# Tuning a minibinder against a bacterial Nudix protein

The target is a bacterial Nudix hydrolase domain-containing protein.

Target sequence: MLATKILELTDVSVIRAAGGVVYRTDPSGETEFAIIHRPAYDDWTLPKGKVEPDESPEDCALREVREETGLRCEIERPLGCTAYVDRRGRDKVACYWLMEAKGGRFRSGIEVDKLAWLPVADAINRLTYPRDKKLLEQQDIP

Starting binder sequence: MSEEEKKKFDILYSLYVEFTSSPNKTEEEKKFIYLIEQGEFDLAFRKVLSESFAAVLRRARRRRQ

The predicted pose of the binder on its target:
Amino acid sequence: MLATKILELTDVSVIRAAGGVVYRTDPSGETEFAIIHRPAYDDWTLPKGKVEPDESPEDCALREVREETGLRCEIERPLGCTAYVDRRGRDKVACYWLMEAKGGRFRSGIEVDKLAWLPVADAINRLTYPRDKKLLEQQDIP
Amino acid sequence: MSEEEKKKFDILYSLYVEFTSSPNKTEEEKKFIYLIEQGEFDLAFRKVLSESFAAVLRRARRRRQ
């Protein structure tokens, strides 16, 4: 009963996105984060994309990270969501998971042409959008 | 993937947008927003199901009419 009433509140017009904050640890113990460059916007962002109808947000995050970076990852924990309105006035929510890279290889493409592996402070400085910087500024980031 | 998990996230996405665009947020709405922004999705969903959140849900329903 309560769940049914809650479902009446869902809004299918919201653009639902999911992505990943991907890290690796080198043999010296240094942690680096993957950020991507999109030539169409000349920006540095985190990999993310739209959740498909039959897909959980976690599965979407893993899929989009793999599609955009070539990296196979394991989800460690959620990091949270941000909401904003796009240029066409559409409400959008993007949610992110902390992920460890376990393999794979980046290949430059049309939509994403560069991947940078950066220590957390450098990654924060390079990211174009404050909403992305906030995700890496959390206390428990490796 | 479970159908219950999909429904959970559909609800969380929608309420997060609804509450973040509200100009006069209640304290319960602010608490929900905080949990979502910290990735505490299970806690946020449990709050949505609580009796103390019922008035928040009725207010959101009225705005959708």
């Amino acid at each position: 009963m309560l769940a049914t009433k809650i479902l009446e509140l869902t809004d299918v017009s919201v653009i639902r996105a999911a992505g990943g904050v991907v890290y690796r640890t080198d043999p010296s113990g240094e942690t680096e984060f993957a950020i991507i460059h999109r030539p169409a916007y000349d920006d540095w962002t985190l990999p993310k994309g739209k959740v498909e109808p039959d897909e959980s947000p976690e599965d979407c995050a893993l899929r989009e990270v793999r599609e955009e970076t070539g990296l196979r990852c394991e989800i460690e924990r959620p990091l949270g969501c941000t909401a904003y309105v796009d240029r066409r006035g559409r409400d959008k929510v993007a949610c992110y998971w902390l992920m460890e890279a376990k393999g794979g290889r980046f290949r430059s493409g049309i939509e994403v042409d560069k991947l940078a592996w950066l220590p957390v402070a450098d990654a924060i400085n390079r990211l174009t959008y404050p909403r992305d910087k906030k995700l890496l500024e959390q206390q428990d980031i490796p | 993937m479970s159908e219950e998990e999909k429904k959970k996230f559909d609800i969380l996405y929608s309420l997060y947008v609804e509450f973040t665009s509200s100009p006069n947020k209640t304290e319960e709405e602010k608490k929900f927003i905080y949990l979502i922004e910290q990735g505490e999705f299970d806690l946020a969903f449990r709050k949505v199901l609580s009796e103390s959140f019922a008035a928040v849900l009725r207010r959101a329903r009225r705005r959708r009419q």

Every structure and binding change here is a computed prediction, unconfirmed by measurement.

## 1. E37G

How well is the binder predicted to bind after E37G? Probably less well than its parent, the best design so far, which for now is the starting sequence. E37, in binder helix 2, only grazes target L79, G80 and C81. With so little contact to lose, the cost may come from glycine loosening the helix.

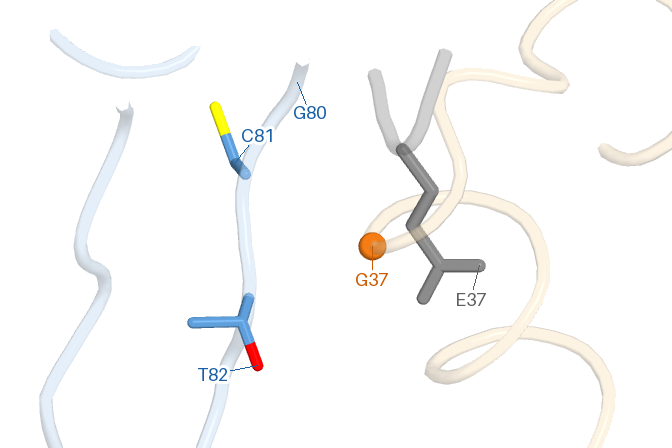
E37G near target G80, C81 and T82, with the old side chain gray, the new one orange and target residues blue. The close-ups each come from a single predicted structure, whose polar contacts are dashed; the text follows the consensus of the predictions, so the two can differ.

## 2. V17T

Should we worry that V17T might spoil binding? Yes, binding is predicted to worsen. V17, in binder helix 1, rests against target V14 and D91. Threonine has a similar shape, with a hydroxyl in place of a methyl, but the mutant cannot be placed reliably on the target, so the cause is unclear.

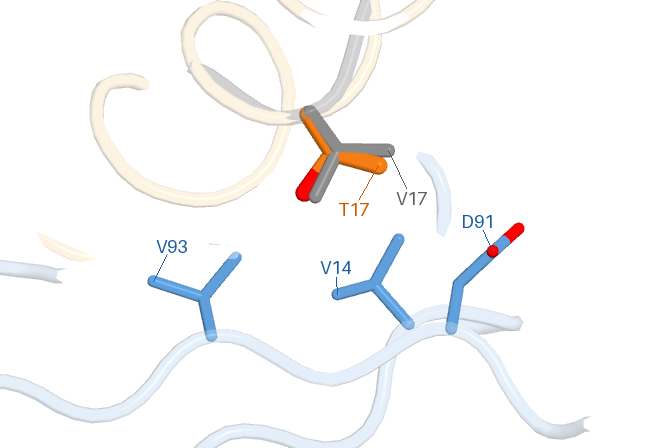
V17T beside target V14, D91 and V93.

## 3. F9P

Does F9P improve the fit? No, predicted binding worsens. The ring of F9, in binder helix 1, lies against target P57 and W97. Proline removes that ring and lacks the backbone NH a helix needs, so both packing and fold may suffer.

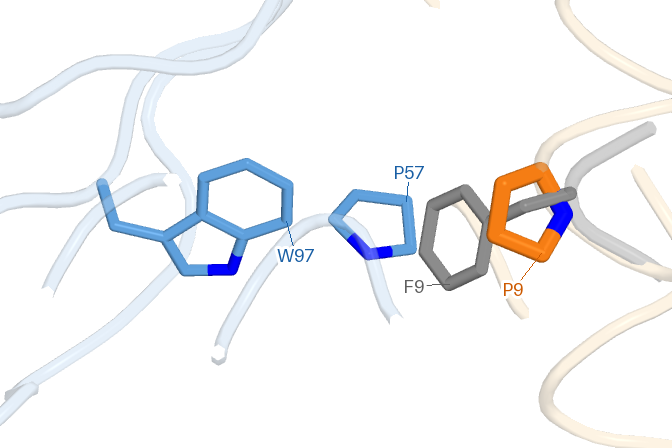
F9P overlaid on the parent's pose, with target P57 and W97.

## 4. Y13Q

Does Y13Q help or harm binding? It is predicted to harm it. Y13, in binder helix 1, nestles among target R16, P57, V93 and C95 and hydrogen-bonds to the backbone of target A17. Glutamine can form hydrogen bonds too, but is probably too short and slim to do both jobs.

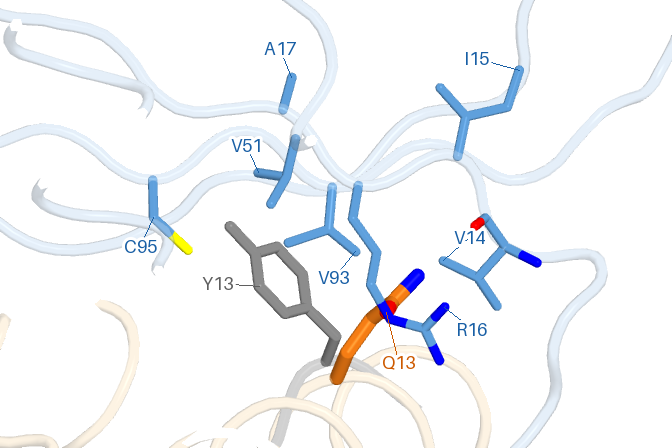
Y13Q overlaid on the parent's pose, near target R16, A17, V93 and C95.

## 5. I36W+Q38L

Is I36W+Q38L a stronger binder than the parent? No, it is modelled as weaker. In binder helix 2, I36 packs against target C81 and shares a backbone-to-backbone hydrogen bond with it, while Q38 skims target L79 and G80. Bulky tryptophan could disturb that close approach, though either replacement may be responsible.

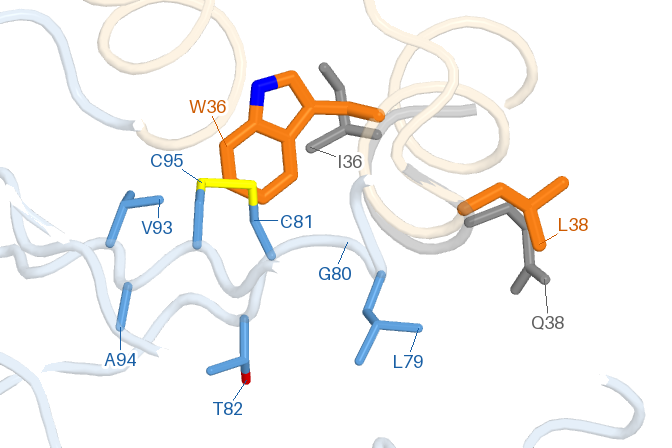
I36W+Q38L overlaid on the parent's pose, near target L79, G80 and C81.

## 6. M1L+E5N

How does the binder fare after M1L+E5N? It is predicted to bind less well than the parent. The binder's M1 has no steady partner, and E5, in helix 1, sits close to the similarly negative target E58. Removing that repulsion might seem useful, so the parent's contacts do not explain the loss.

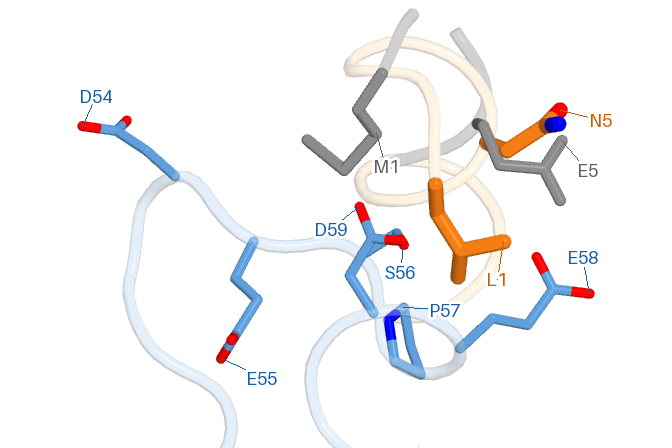
M1L+E5N overlaid on the parent's pose, near target S56, P57 and E58.

## 7. M1I+I11T

Is M1I+I11T cause for concern? Yes, binding is expected to weaken. The binder's M1 makes no lasting contact, whereas I11, in helix 1, meets I6 on a target helix. A smaller, more polar threonine plausibly weakens this hydrophobic pairing, but the mutant does not separate the two replacements.

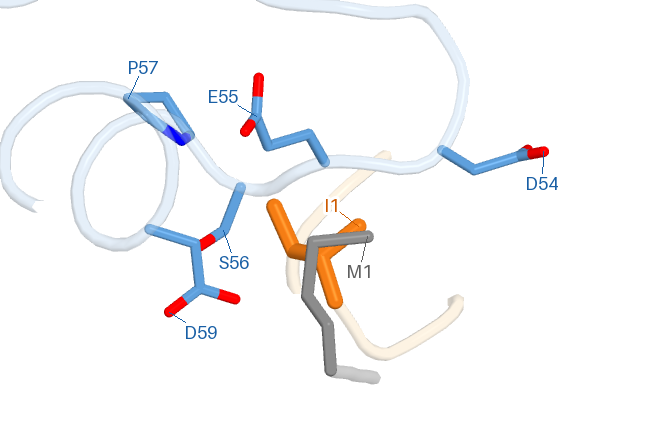
M1I overlaid on the parent's pose, near target E55, S56 and P57.

## 8. Q38L+F41D

Does Q38L+F41D make the surfaces more complementary? No, computed binding worsens. Binder Q38 is peripheral, but F41, in helix 3, covers target P78, G80, C81, C95 and W97. Putting a short, charged aspartate on this largely nonpolar patch is the likelier problem, although Q38L may contribute.

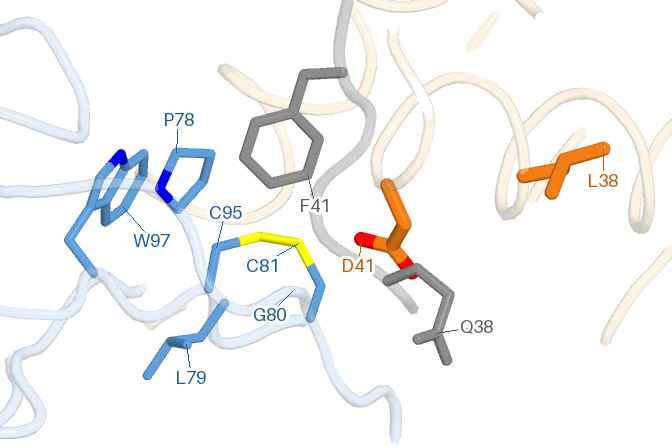
Q38L+F41D overlaid on the parent's pose, near target P78, C81, C95 and W97.

## 9. R64E

Put plainly, does R64E help or hurt? It hurts predicted binding. R64, in binder helix 4, leans on target L9 and hydrogen-bonds to its backbone. The mutant's pose is uncertain, but glutamate cannot donate a hydrogen bond as arginine does, which may account for the loss.

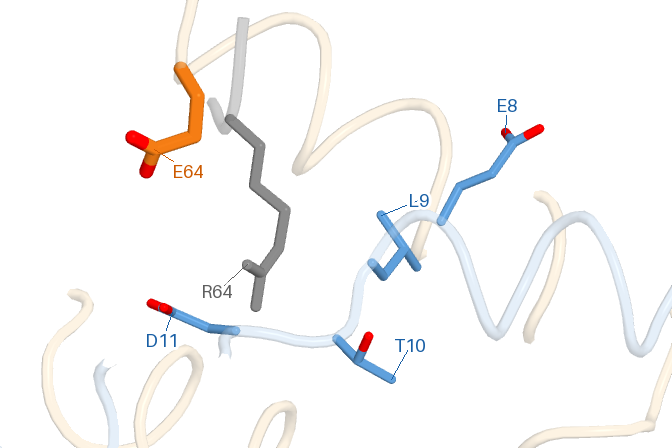
R64E overlaid on the parent's pose, with target E8, L9, T10 and D11.

## 10. L15F+E37F

Does L15F+E37F bind more strongly than the parent? No, it is predicted to be weaker. Binder L15 sits against target L9, and binder E37 brushes the target strand from L79 to C81. The new rings may be hard to accommodate, but without a dependable pose that is a guess. The starting design remains the parent.

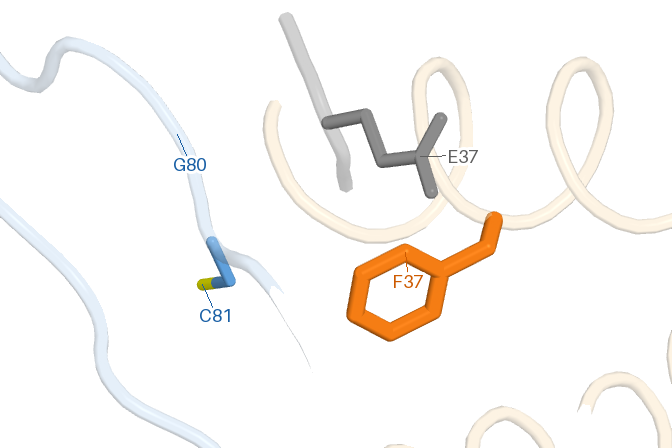
E37F overlaid on the parent's pose, with target G80 and C81.

## 11. Y16I

How well does the binder hold on after Y16I? It is predicted to do better than before, and this mutant becomes the parent. Y16, in binder helix 1, contacts target C81, T82, A83 and V93 and hydrogen-bonds to the C81 backbone. Isoleucine keeps only the packing against C81 and V93.

The pose also shifts. Binder M1 reaches target R77 and P78, and binder F9 trades target P57 for P78. Binder E5 escapes target E58, while binder D10 loses its salt bridge to target R16. A compact side chain may let the helix settle more comfortably, even at the price of a hydrogen bond.

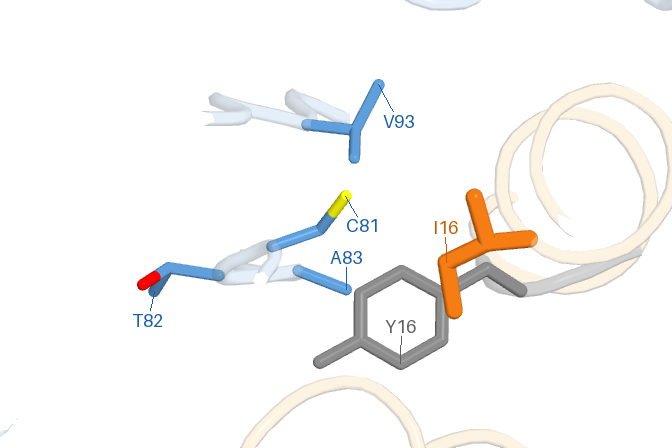
Y16I beside target C81, T82, A83 and V93.

## 12. E18I

Should we fear for binding with E18I? No, it is expected to improve, and E18I joins Y16I in the parent. E18, in binder helix 1, lies near the negative target D11, whereas isoleucine packs against target V12. Exchanging repulsion for a hydrophobic contact probably explains the gain. The pose shifts again: binder M1 moves to target S56, binder F9 returns to target P57, and binder D10 regains its salt bridge to target R16.

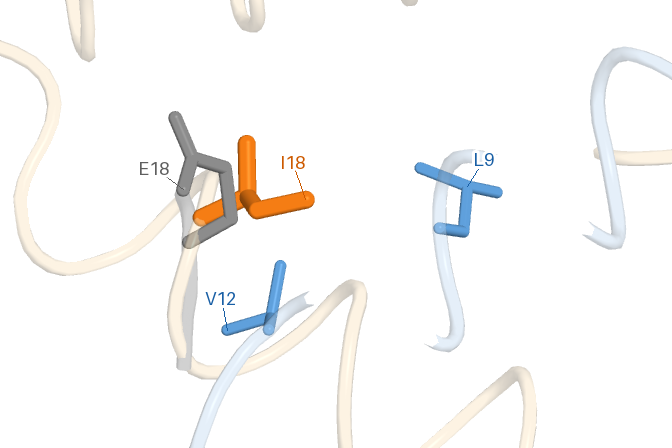
E18I near target L9 and V12, with the old binder overlaid on the new pose.

## 13. V17T

Does V17T improve the fit in this updated parent? No, modelled binding worsens. Threonine still touches target V14 but loses valine's contact with target D91. Elsewhere, binder L49 meets target L2, and binder R61 approaches the similarly positive target K5. That repulsion could contribute, though the contacts do not settle the cause.

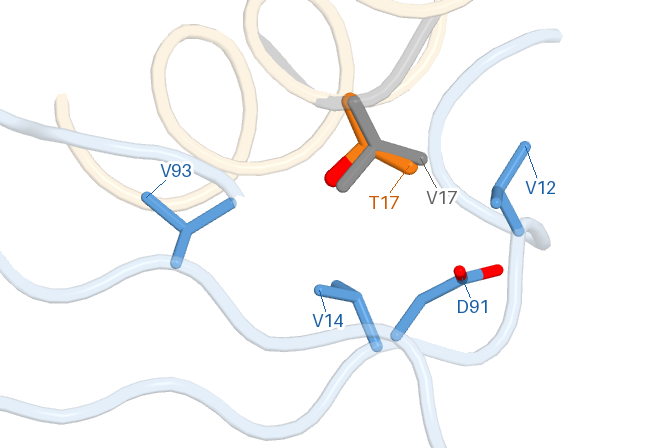
V17T beside target V12, V14, D91 and V93.

## 14. Y13F

Is Y13F helpful or harmful? It is predicted to be very harmful. Phenylalanine keeps the ring contacts with target R16, P57, V93 and C95, but has no hydroxyl to bond to the A17 backbone. Binder F9 and I16 also lose their packing against target W97 and C81, respectively, and binder G39 loses a backbone hydrogen bond to target L79. The hydroxyl seems to help seat the wider interface.

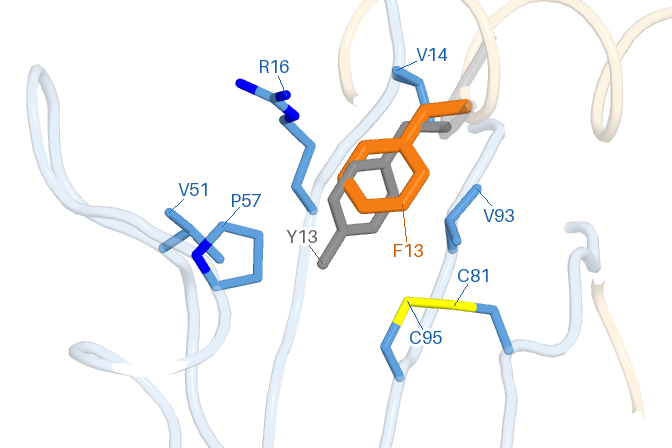
Y13F among target R16, P57, V93 and C95.

## 15. V17S

Is the V17S mutant stronger than the parent? No, it is predicted to be about equivalent, so valine stays. Serine keeps contact with target V14 and loses D91, while binder I11 picks up target T10. Threonine loses D91 too, so that contact alone cannot explain why the two replacements fare differently.

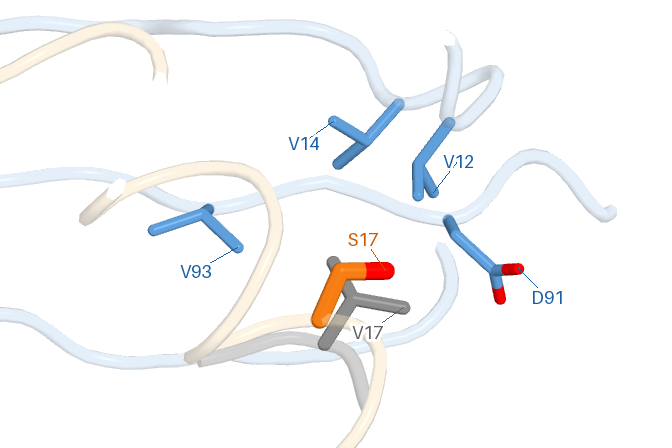
V17S beside target V12, V14, D91 and V93.

## 16. Y13W

How well does the binder bind after Y13W? It is expected to bind far less well. Tryptophan retains tyrosine's packing partners and adds target V51, yet the hydrogen bond to target A17 disappears, and binder I16 again parts from target C81. Extra ring surface apparently cannot substitute for a well-placed hydroxyl.

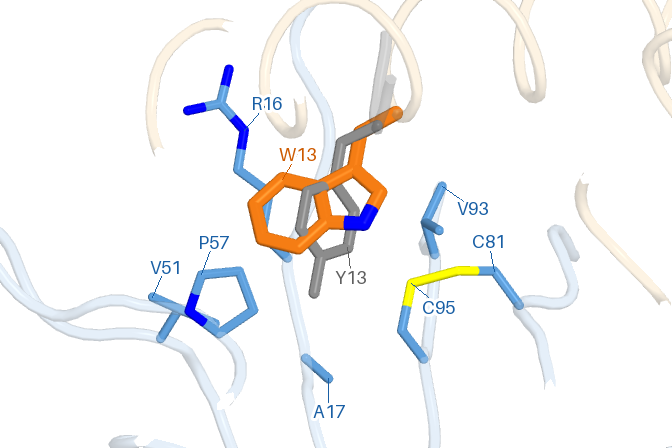
Y13W among target R16, A17, V51, P57 and C95.

## 17. S14N+R58E

Should we worry about S14N+R58E? No, predicted binding improves greatly, and both replacements are kept. S14, in binder helix 1, only brushes target T10, V12, V14 and R16. The longer asparagine hydrogen-bonds to the T10 backbone and packs against T10 and V12.

Binder position 58, in helix 4, has no steady target contact before or after. Elsewhere, binder I11 gains target A3, and binder E5 is again near the target's own E58. The contacts point toward S14N, but neither replacement is tested alone.

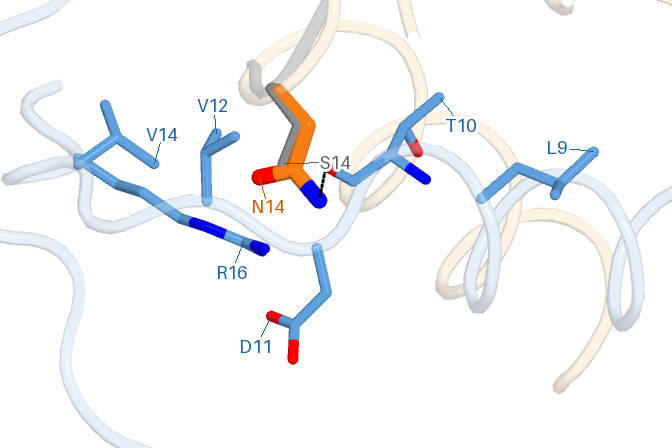
S14N beside target T10, D11, V12 and R16.

## What this target wants from a binder

The best design carries S14N+Y16I+E18I+R58E. Its interface is confidently modelled, and it is predicted to bind far better than the start.

Final sequence: MSEEEKKKFDILYNLIVIFTSSPNKTEEEKKFIYLIEQGEFDLAFRKVLSESFAAVLERARRRRQ

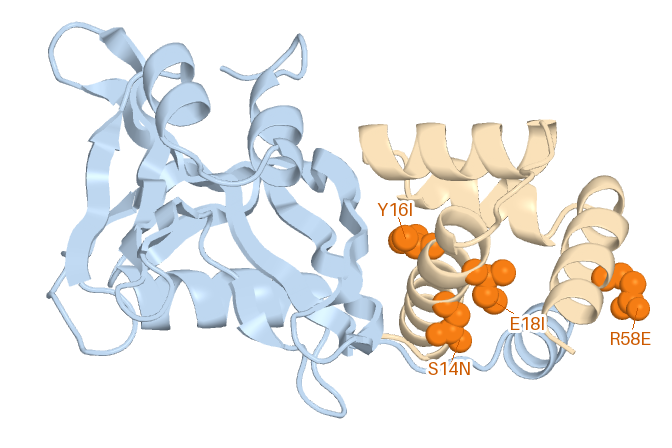
The final complex, with the target pale blue, the binder pale orange and side chains that differ from the start as orange spheres.

The predictions favor an interface built around binder helix 1, with tyrosine at position 13 offering both a ring for packing and a hydroxyl for the target's A17 backbone. Glutamine, phenylalanine and tryptophan all fall short. Nearby, the predictions favor isoleucine at 16 against target C81 and V93, and isoleucine at 18 against target V12. Asparagine at 14, reaching the target's T10 backbone, is favored in combination with R58E. Position 17 accepts valine or serine, but threonine does worse.

The favored design also keeps hydrophobic F9, I11, I36 and F41 on their target patches, D10 paired with target R16, and R64 bonded to the target's L9 backbone. The evidence for I11, I36 and F41 comes from double mutants, and D10 is never varied. The predictions argue against proline at binder position 9, glycine at 37, and acidic side chains at 18, 64 and probably 41. Above all, they favor keeping the tyrosine at 13.